Engineer: The target is the putative Se/S carrier protein-like domain-containing protein from Bacteria, and the binder is a nanobody. Each chain is numbered sequentially from its first residue.
Target sequence: MNDVILFYSTNVALKMEKLVKAGGITAKLIPAPRHLSSDCTFALRFDRRRRAAVERILHNNEIEHAGIHPLDRF
Starting nanobody: QVQLVESGGGLVQAGGSLRLSCAASGRTISTYDIAWFRQAPGKEREFVAAVNRGGDTHYADSVKGRFTISRDNAKNTVFLQMNSLKPEDTAVYYCAAIRNRGDGGQRGGIAYWGQGTQVTVSS

A model of the two together, with the target as the first chain:
């Protein structure tokens, strides 16, 4: 089961991907899902079980984002 | 108003090279960030490489050292040089023009997608 973080800018999304992977968390950049995105460029998909670690990275590095959303199966 | 057309895809043997082009028409791409994504059958569209409007580049880990993105604003075109190709690189490759939040008076997001070009790498 996966969650996604939505981002408003390319550079912020790329920064967060680096931070998450440096923390040993498997993640993949995808286009922001259209049904979740009104103003977002990229989403970072990760395993929901790692959400607490991802939230700490977001907070500790003051990463601007448009929330974390469940990515329904499939 | 911007149309993006990818070209340069095809069939290539593992270890080979291809150069993809993403030609824009209608408006200049100089104010957009440009990214390549790819999608293999049954998989989600994934990030490959990006070049921002200032010329800074970024790559997915799976392609670092093998792929090079570049932009030529005078030709209104972005290129993806793909070297040392692997069967895992087989996908439809799409270019995208990106407006970041706050750019001009328009909404952020992926503003335009190309139609895609097929890359097939045989083993």
């Amino acid at each position: 089961m996966n969650d996604v973080i939505l981002f408003y800018s390319t550079n912020v999304a790329l920064k967060m991907e680096k931070l998450v992977k440096a923390g040993g968390i498997t993640a993949k950049l995808i286009p922001a899902p259209r049904h979740l995105s009104s103003d977002c460029t990229f989403a970072l998909r990760f395993d929901r079980r790692r959400r607490a670690a991802v939230e700490r990275i977001l907070h500790n590095n003051e990463i601007e984002h448009a929330g974390i959303h469940p990515l329904d199966r499939f | 108003q911007v149309q993006l057309v990818e070209s340069g895809g095809g069939l290539v043997q593992a270890g080979g090279s291809l150069r993809l082009s993403c030609a824009a028409s209608g408006r200049t791409i100089s104010t957009y960030d440009i990214a390549w994504f790819r999608q293999a059958p049954g998989k989600e569209r994934e990030f490959v490489a990006a070049v921002n409007r200032g010329g800074d580049t970024h790559y997915a880990d799976s392609v670092k050292g093998r792929f090079t993105i570049s932009r030529d604003n005078a030709k209104n075109t972005v290129f993806l040089q793909m070297n040392s190709l692997k069967p895992e690189d087989t996908a439809v490759y799409y270019c995208a023009a990106i407006r970041n939040r706050g750019d001009g008076g328009q909404r952020g997001g992926i503003a335009y997608w190309g139609q895609g070009t097929q890359v097939t790498v045989s083993s």
Every structure discussed here, and every gain, loss or null result, is a computational estimate, not a measurement.

Engineer: Round 1 makes one mutation in CDR3, N100L. For binding to the target, is the variant predicted to be an upgrade or a downgrade?

Analyst: A downgrade, and a large one by prediction, so the start remains the running best. N100 lies against target S9 and hydrogen-bonds to T10, through both that residue's backbone and its side chain. The L100 variant has no reliably predicted placement, so there are no new contacts to read. Leucine cannot form those side-chain hydrogen bonds, which probably matters at this polar spot.

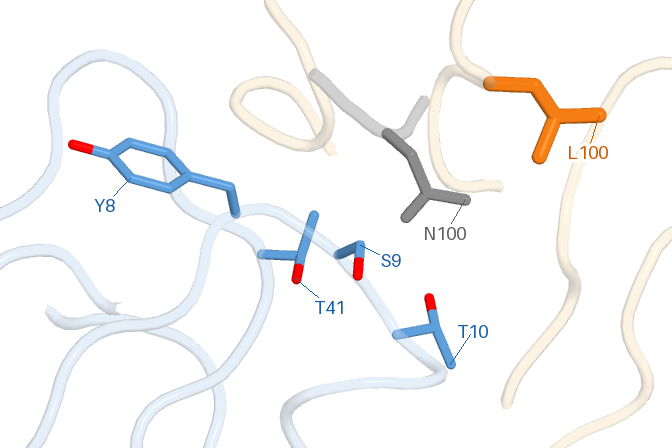
N100L laid onto the earlier design's pose, with the old side chain gray, the new one orange and target residues Y8, S9, T10 and T41 blue. Only one of the repeated predictions is pictured each time, with dashes for its possible hydrogen bonds; only those that persist from model to model count as bonds in the text.

Engineer: Round 2 pairs two CDR2 mutations, A50N and H58N. Should they be avoided?

Analyst: No, together they are predicted to improve binding, and both carry forward. A50 has no lasting target contact, while N50 lightly touches T10 and L14. H58 lies against L14 and K18 and hydrogen-bonds to E17; N58 keeps L14 and hydrogen-bonds to K18 instead. In CDR3, I98 now reaches T10 and R107 forms a salt bridge with D39. Smaller, polar N58 may simply fit better beside the helix, but the two effects can't be separated.

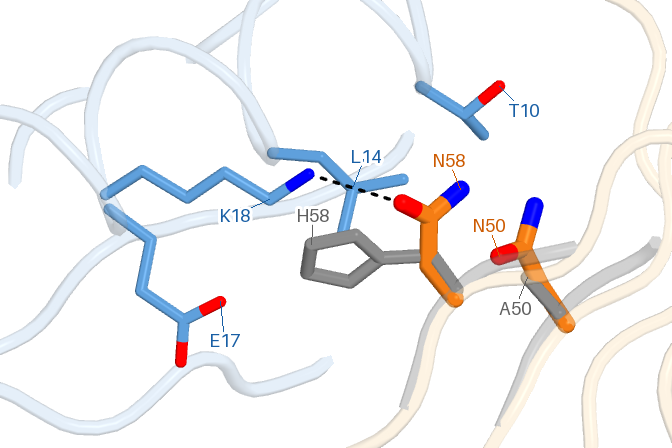
H58N and A50N, with target residues T10, L14, E17 and K18.

Engineer: Round 3 changes three CDR3 residues: R99S, R101Y and G108A. Are they harmful or helpful?

Analyst: Harmful, apparently, with a large predicted loss; the round 2 design stays. Beforehand, R101 rests against target Y8 and shares a backbone-to-backbone hydrogen bond with it, while R99 only grazes T41 and G108 only grazes S38 and D39. The variant's placement is too uncertain to show what replaces these. Losing two positive charges may contribute, but no single mutation can be blamed.

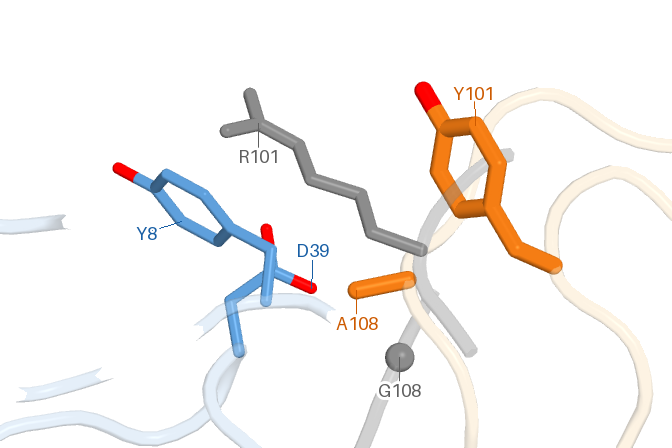
G108A and R101Y laid onto the earlier design's pose, with target residues Y8 and D39.

Engineer: Round 4 combines N50L in CDR2 with N100L and G108Y in CDR3. How would you describe the impact on binding?

Analyst: Positive, most likely: the computed binding improves, and all three mutations join the running best. L50 touches T10 and L14 as lightly as N50 did. L100 gives up asparagine's hydrogen bonds for faint contact with Y8, T10 and T41. Y108 settles against D39, where glycine had no side chain to offer. Elsewhere, R101's backbone bond to Y8 and R107's salt bridge with D39 disappear. The larger Y108 surface may help, though the trio hides each share.

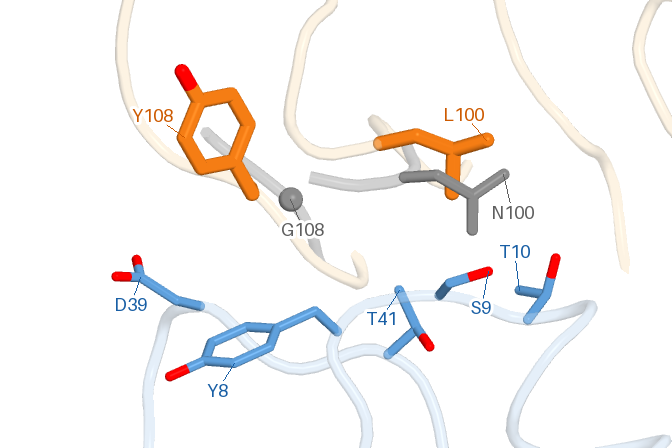
N100L and G108Y, with target residues Y8, S9, T10, D39 and T41.

Engineer: Round 5 tries L50A and N58Y in CDR2 with L100H in CDR3. Does this variant outperform the running best at predicted binding?

Analyst: No, it falls far short in the predictions, and the round 4 design stands. A50 keeps only a faint touch on T10, losing L14. Y58 covers N11 as well as L14, and H100 now sits against S9, yet I98 loses T10. Alanine's smaller surface is one plausible cost, but the combination leaves the cause open.

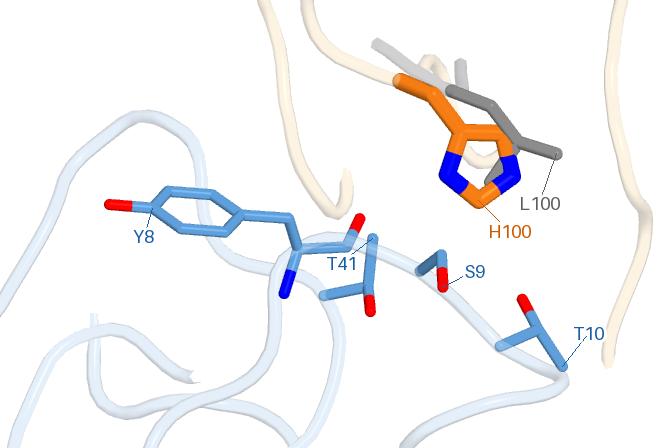
L100H, with target residues Y8, S9, T10 and T41.

Engineer: Round 6 is a single CDR3 mutation, R101F. Is it likely to hurt the interaction with the target?

Analyst: Yes, it likely hurts it badly, so R101 stays. The arginine lies against target Y8; F101 holds no lasting target contact. Phenylalanine is aromatic but uncharged, so the lost positive charge is a reasonable suspect.

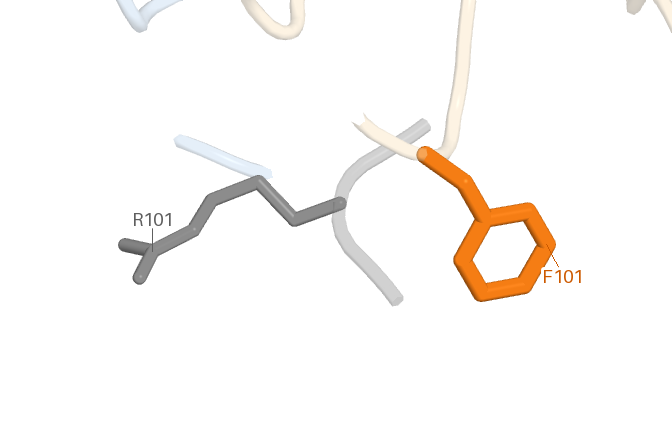
R101F, with the old binder laid onto the new pose and no target residue close enough to be drawn.

Engineer: Round 7 puts a much larger side chain in CDR2 with L50W. Is it an upgrade or a downgrade?

Analyst: A downgrade, with a large predicted drop; L50 is kept. W50 actually makes more local contact, lying against T10, N11 and L14 where leucine only brushed T10 and L14. But D33 in CDR1 loses its hydrogen bond to T10, and Y108 comes away from D39. Tryptophan's bulk may disturb neighboring contacts.

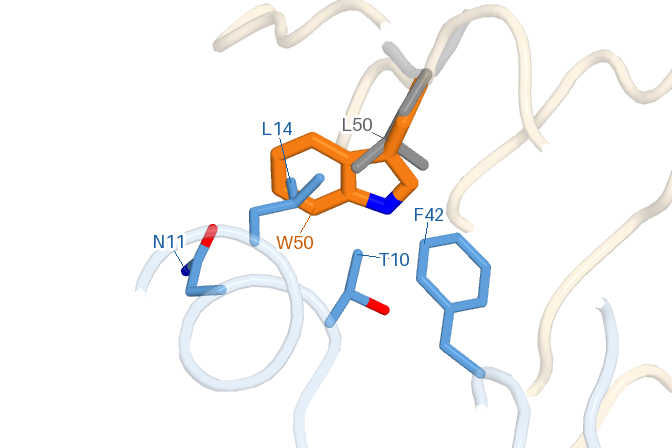
L50W, with target residues T10, N11, L14 and F42.

Engineer: Round 8 revisits CDR3 with L100N alone. Should it be avoided?

Analyst: No, it is predicted to improve binding, and N100 enters the running best. Leucine's faint touches on Y8, T10 and T41 give way to firm contact with S9 and a side-chain hydrogen bond to T10's backbone. L50 now rests against T10, and R101 regains its backbone bond to Y8. A polar amide suits this site, which also fits the result of round 1. It also suggests that round 4 gained despite N100L, not because of it.

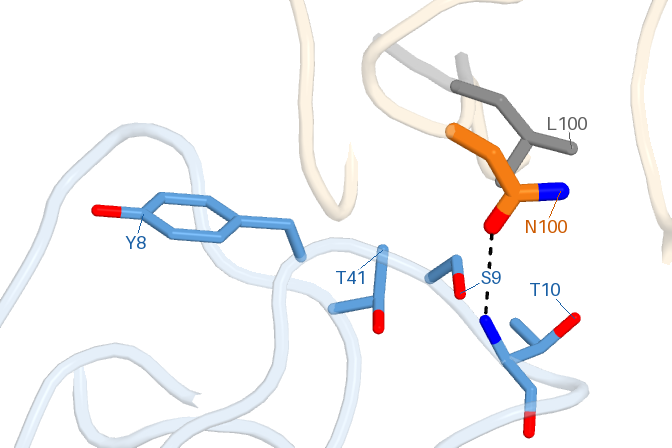
L100N, with target residues Y8, S9, T10 and T41.

Engineer: Round 9 replaces a CDR3 glycine: G109W. Is it harmful or helpful?

Analyst: Harmful, apparently, and by a wide predicted margin; G109 remains. Glycine lightly touches D39, C40 and T41; W109 touches S38, C40 and T41 just as lightly. R107 and Y108 gain contacts with Y8, but D33 loses its bond to T10, I98 loses T41 and N100 loses S9. The likely problem is bulk in a tight spot.

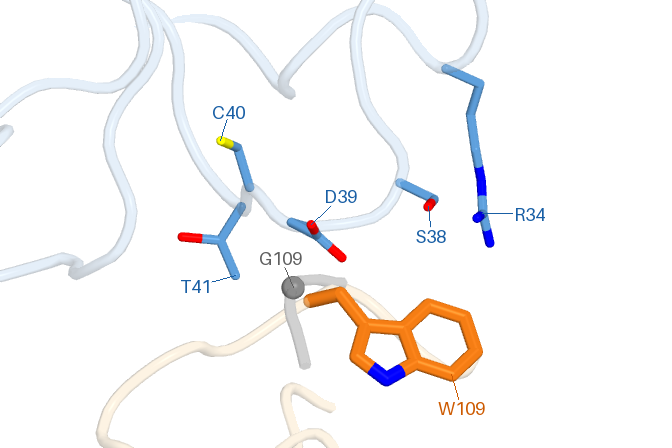
G109W, with target residues R34, S38, D39, C40 and T41.

Engineer: Round 10 is N58V in CDR2. How would you describe its impact on binding?

Analyst: Negative, most likely: a clear predicted loss, though not among the largest, and N58 stays. V58 still lies against L14, and L50 even gains contact with F42. The contacts don't explain the drop.

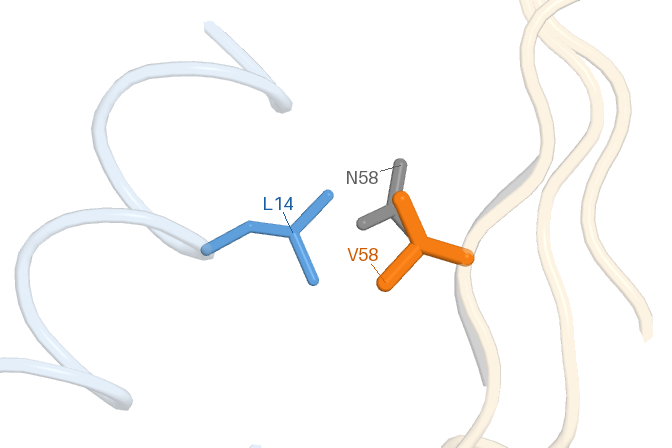
N58V, with target residue L14.

Engineer: Round 11 trims a CDR3 side chain with I110A. Does it outperform the running best at predicted binding?

Analyst: No, it does far worse, and I110 is retained. Isoleucine lies against P31 and T41, and its backbone hydrogen-bonds to R34. A110 merely grazes S38. F37 gains I30 and L50 gains F42, while E44 loses I30. Alanine probably offers too little greasy surface here.

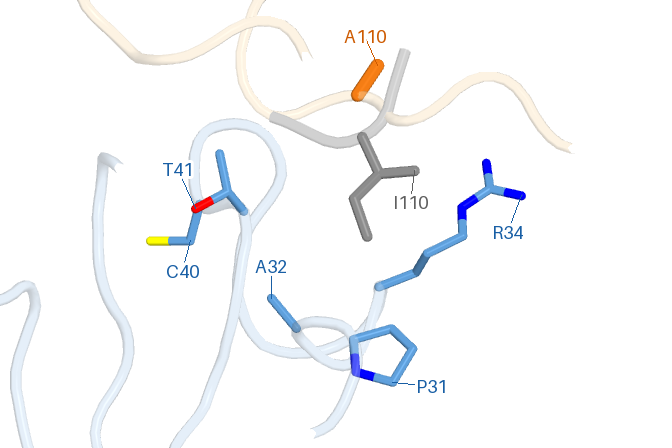
I110A, with target residues P31, A32, R34, C40 and T41.

Engineer: Round 12 joins L50A in CDR2 to I98Y in CDR3. Is the pair likely to hurt the interaction?

Analyst: Yes, a large predicted loss, so neither is carried forward. A50 drops leucine's contact with T10. Y98 keeps isoleucine's contacts with T10, T41 and F42 and adds a hydrogen bond to T10, but D33 loses its own bond there, and I110 loses R34 and T41. The lost leucine surface may matter, though the pair can't be untangled.

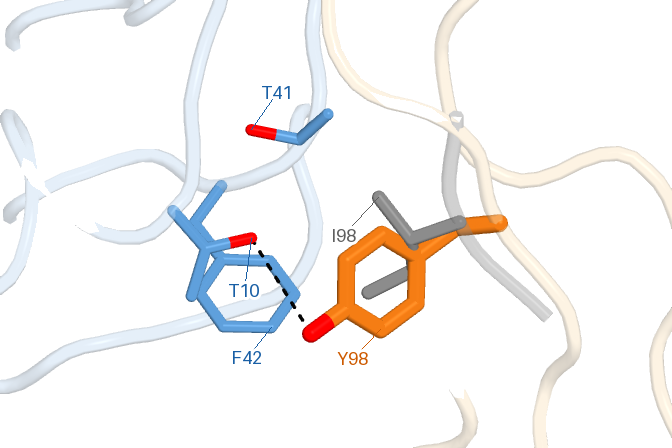
I98Y, with target residues T10, T41 and F42.

Engineer: Round 13 makes three CDR3 mutations: I98V, N100A and Y108L. Is the result an upgrade or a downgrade?

Analyst: A downgrade, again large in the predictions; the round 8 design stands. V98 keeps T10 and T41 but loses F42. A100 loses both S9 and the hydrogen bond to T10's backbone. L108 only skims S38, where tyrosine covered D39. R101 also lets go of Y8. Alanine's lack of a polar group is a likely contributor, not a proven one.

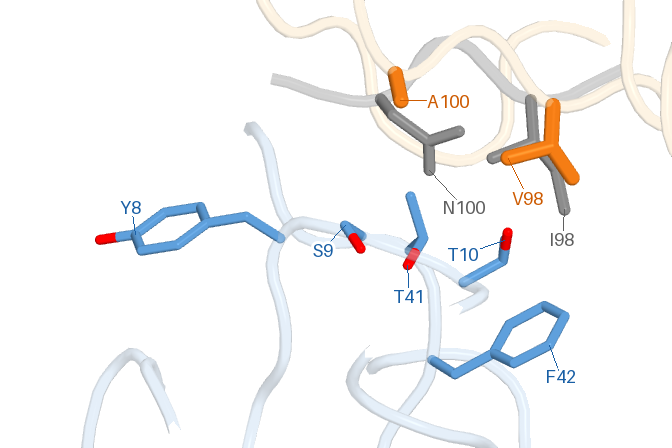
I98V and N100A, with target residues Y8, S9, T10, T41 and F42.

Engineer: Round 14 is G109F in CDR3. Should it be avoided?

Analyst: Yes, predicted binding drops sharply, and G109 is kept. F109 makes only light contact with S38, C40 and T41. R107 and Y108 pick up Y8, but D33 and L50 lose T10, and I98 loses T41. As with W109, a bulky aromatic probably crowds this position.

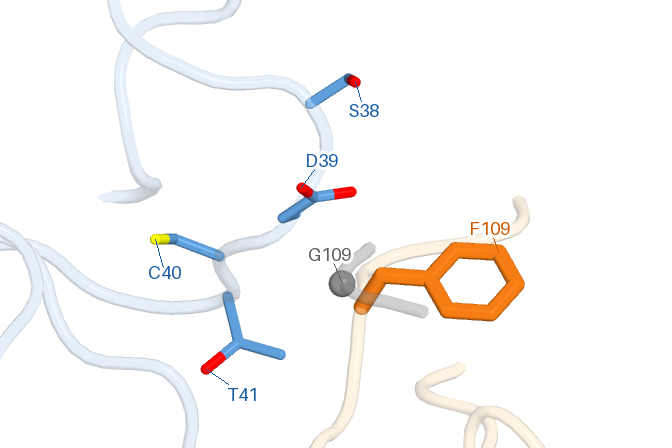
G109F, with target residues S38, D39, C40 and T41.

Engineer: Round 15 enlarges a CDR1 residue with A35L. Is it harmful or helpful?

Analyst: Harmful, apparently, with a large predicted loss, so A35 stays. L35 sits firmly against F42, which alanine only grazed. In exchange, I98 loses T10, R101 its backbone bond to Y8, and I110 its contact with P31. The extra size may unsettle the CDR3 contacts.

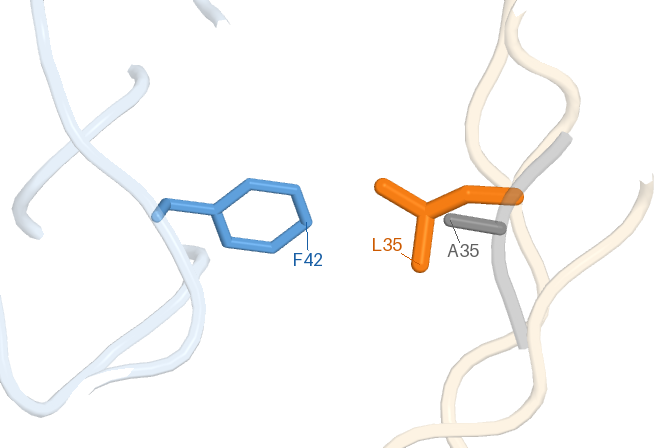
A35L, with target residue F42.

Engineer: Round 16 combines D33E in CDR1 with N100F and I110L in CDR3. What is the impact on binding?

Analyst: Strongly negative, most likely, and none of the three is kept. E33 preserves the hydrogen bond to T10. F100 lies against S9 and T10 but lacks the bond to T10's backbone. L110 only brushes S38 and T41, losing P31 and R34, and R101 loses Y8. Phenylalanine can't replace the amide's hydrogen bond, but the blame remains shared.

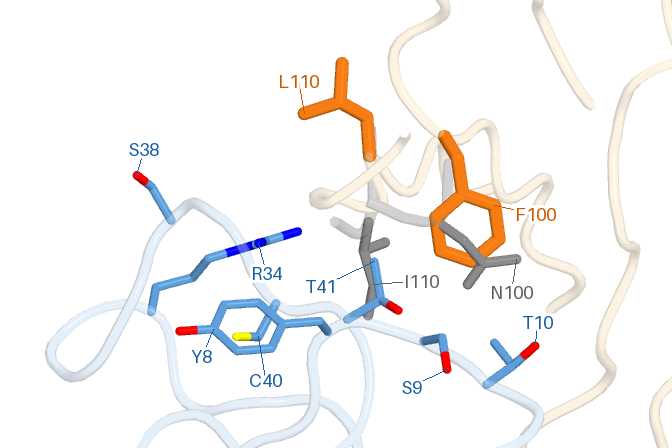
N100F and I110L, with target residues Y8, S9, T10, R34, S38, C40 and T41.

Engineer: Round 17 pairs R99K with R101F in CDR3. Does it outperform the running best in the predictions?

Analyst: No, it falls far behind, and both arginines stay. K99 touches T41 as lightly as R99 did. F101 keeps its backbone bond to Y8 and its contact with that ring, losing only the side-chain hydrogen bond. Farther off, F47 loses F42, Y108 loses D39 and I110 loses P31. The missing charge at 101 is again a plausible factor, though not an isolated one here.

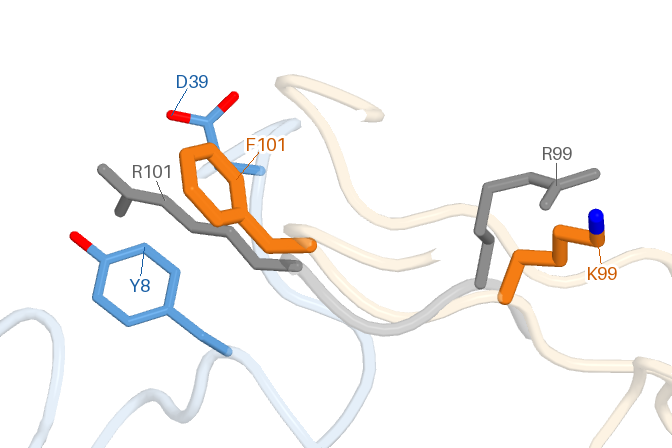
R101F and R99K, with target residues Y8 and D39.

Engineer: Round 18 brings together N58Y in CDR2 with Y108G and I110A in CDR3. Is it likely to hurt the interaction?

Analyst: Yes, severely by prediction, and the running best is unchanged. Y58 still covers L14, but G108 and A110 only graze D39 and T41, so I110's hold on P31 and R34 is gone. Lost side-chain surface is the likeliest reason, and I110A alone was already costly.

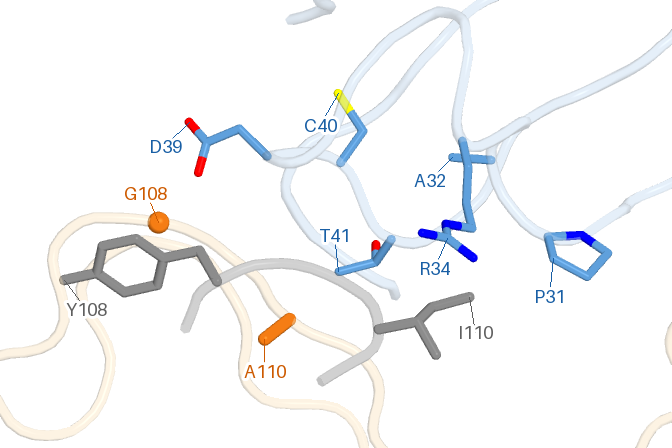
I110A and Y108G, with target residues P31, A32, R34, D39, C40 and T41.

Engineer: Which design is the overall best?

Analyst: The round 8 design, predicted to bind far better than the start. It differs by A50L, H58N and G108Y; N100 is back to its original identity.
Best design: QVQLVESGGGLVQAGGSLRLSCAASGRTISTYDIAWFRQAPGKEREFVALVNRGGDTNYADSVKGRFTISRDNAKNTVFLQMNSLKPEDTAVYYCAAIRNRGDGGQRYGIAYWGQGTQVTVSS

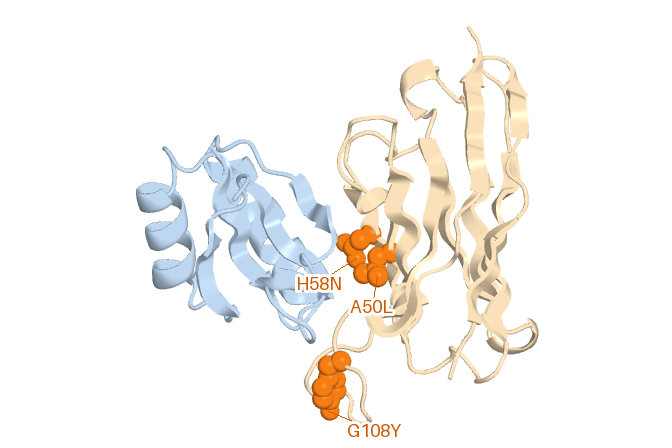
The whole final complex, with the target pale blue, the binder pale orange and the side chains that differ from the start shown as orange spheres.

Engineer: What does this target want from a binder?

Analyst: The predictions favor a polar amide at 100, beside S9 and T10: leucine loses to asparagine in both single tests. They favor arginine at 101, beside Y8, and isoleucine at 110, against P31 and T41. Position 109 should stay glycine, since both large aromatics fail, and 35 should stay small.

At 50, leucine suits the T10 side better than tryptophan; alanine also looks poor, but only in combinations. At 58, asparagine beats valine beside L14, while tyrosine fails only in mixed company. Tyrosine at 108, against D39, and isoleucine at 98, against T10, T41 and F42, look favorable, but neither is tested alone.

The framework appears to supply the rest: F37, F47 and W113 cover greasy surface, while the acids E44, E46 and D61 pair with the target's R45, K28 and K21. Those positions are never varied, so keeping them is the cautious choice. Above all, avoid judging a mutation by its local contact alone: W50 and L35 both gain contact, yet are predicted to weaken binding.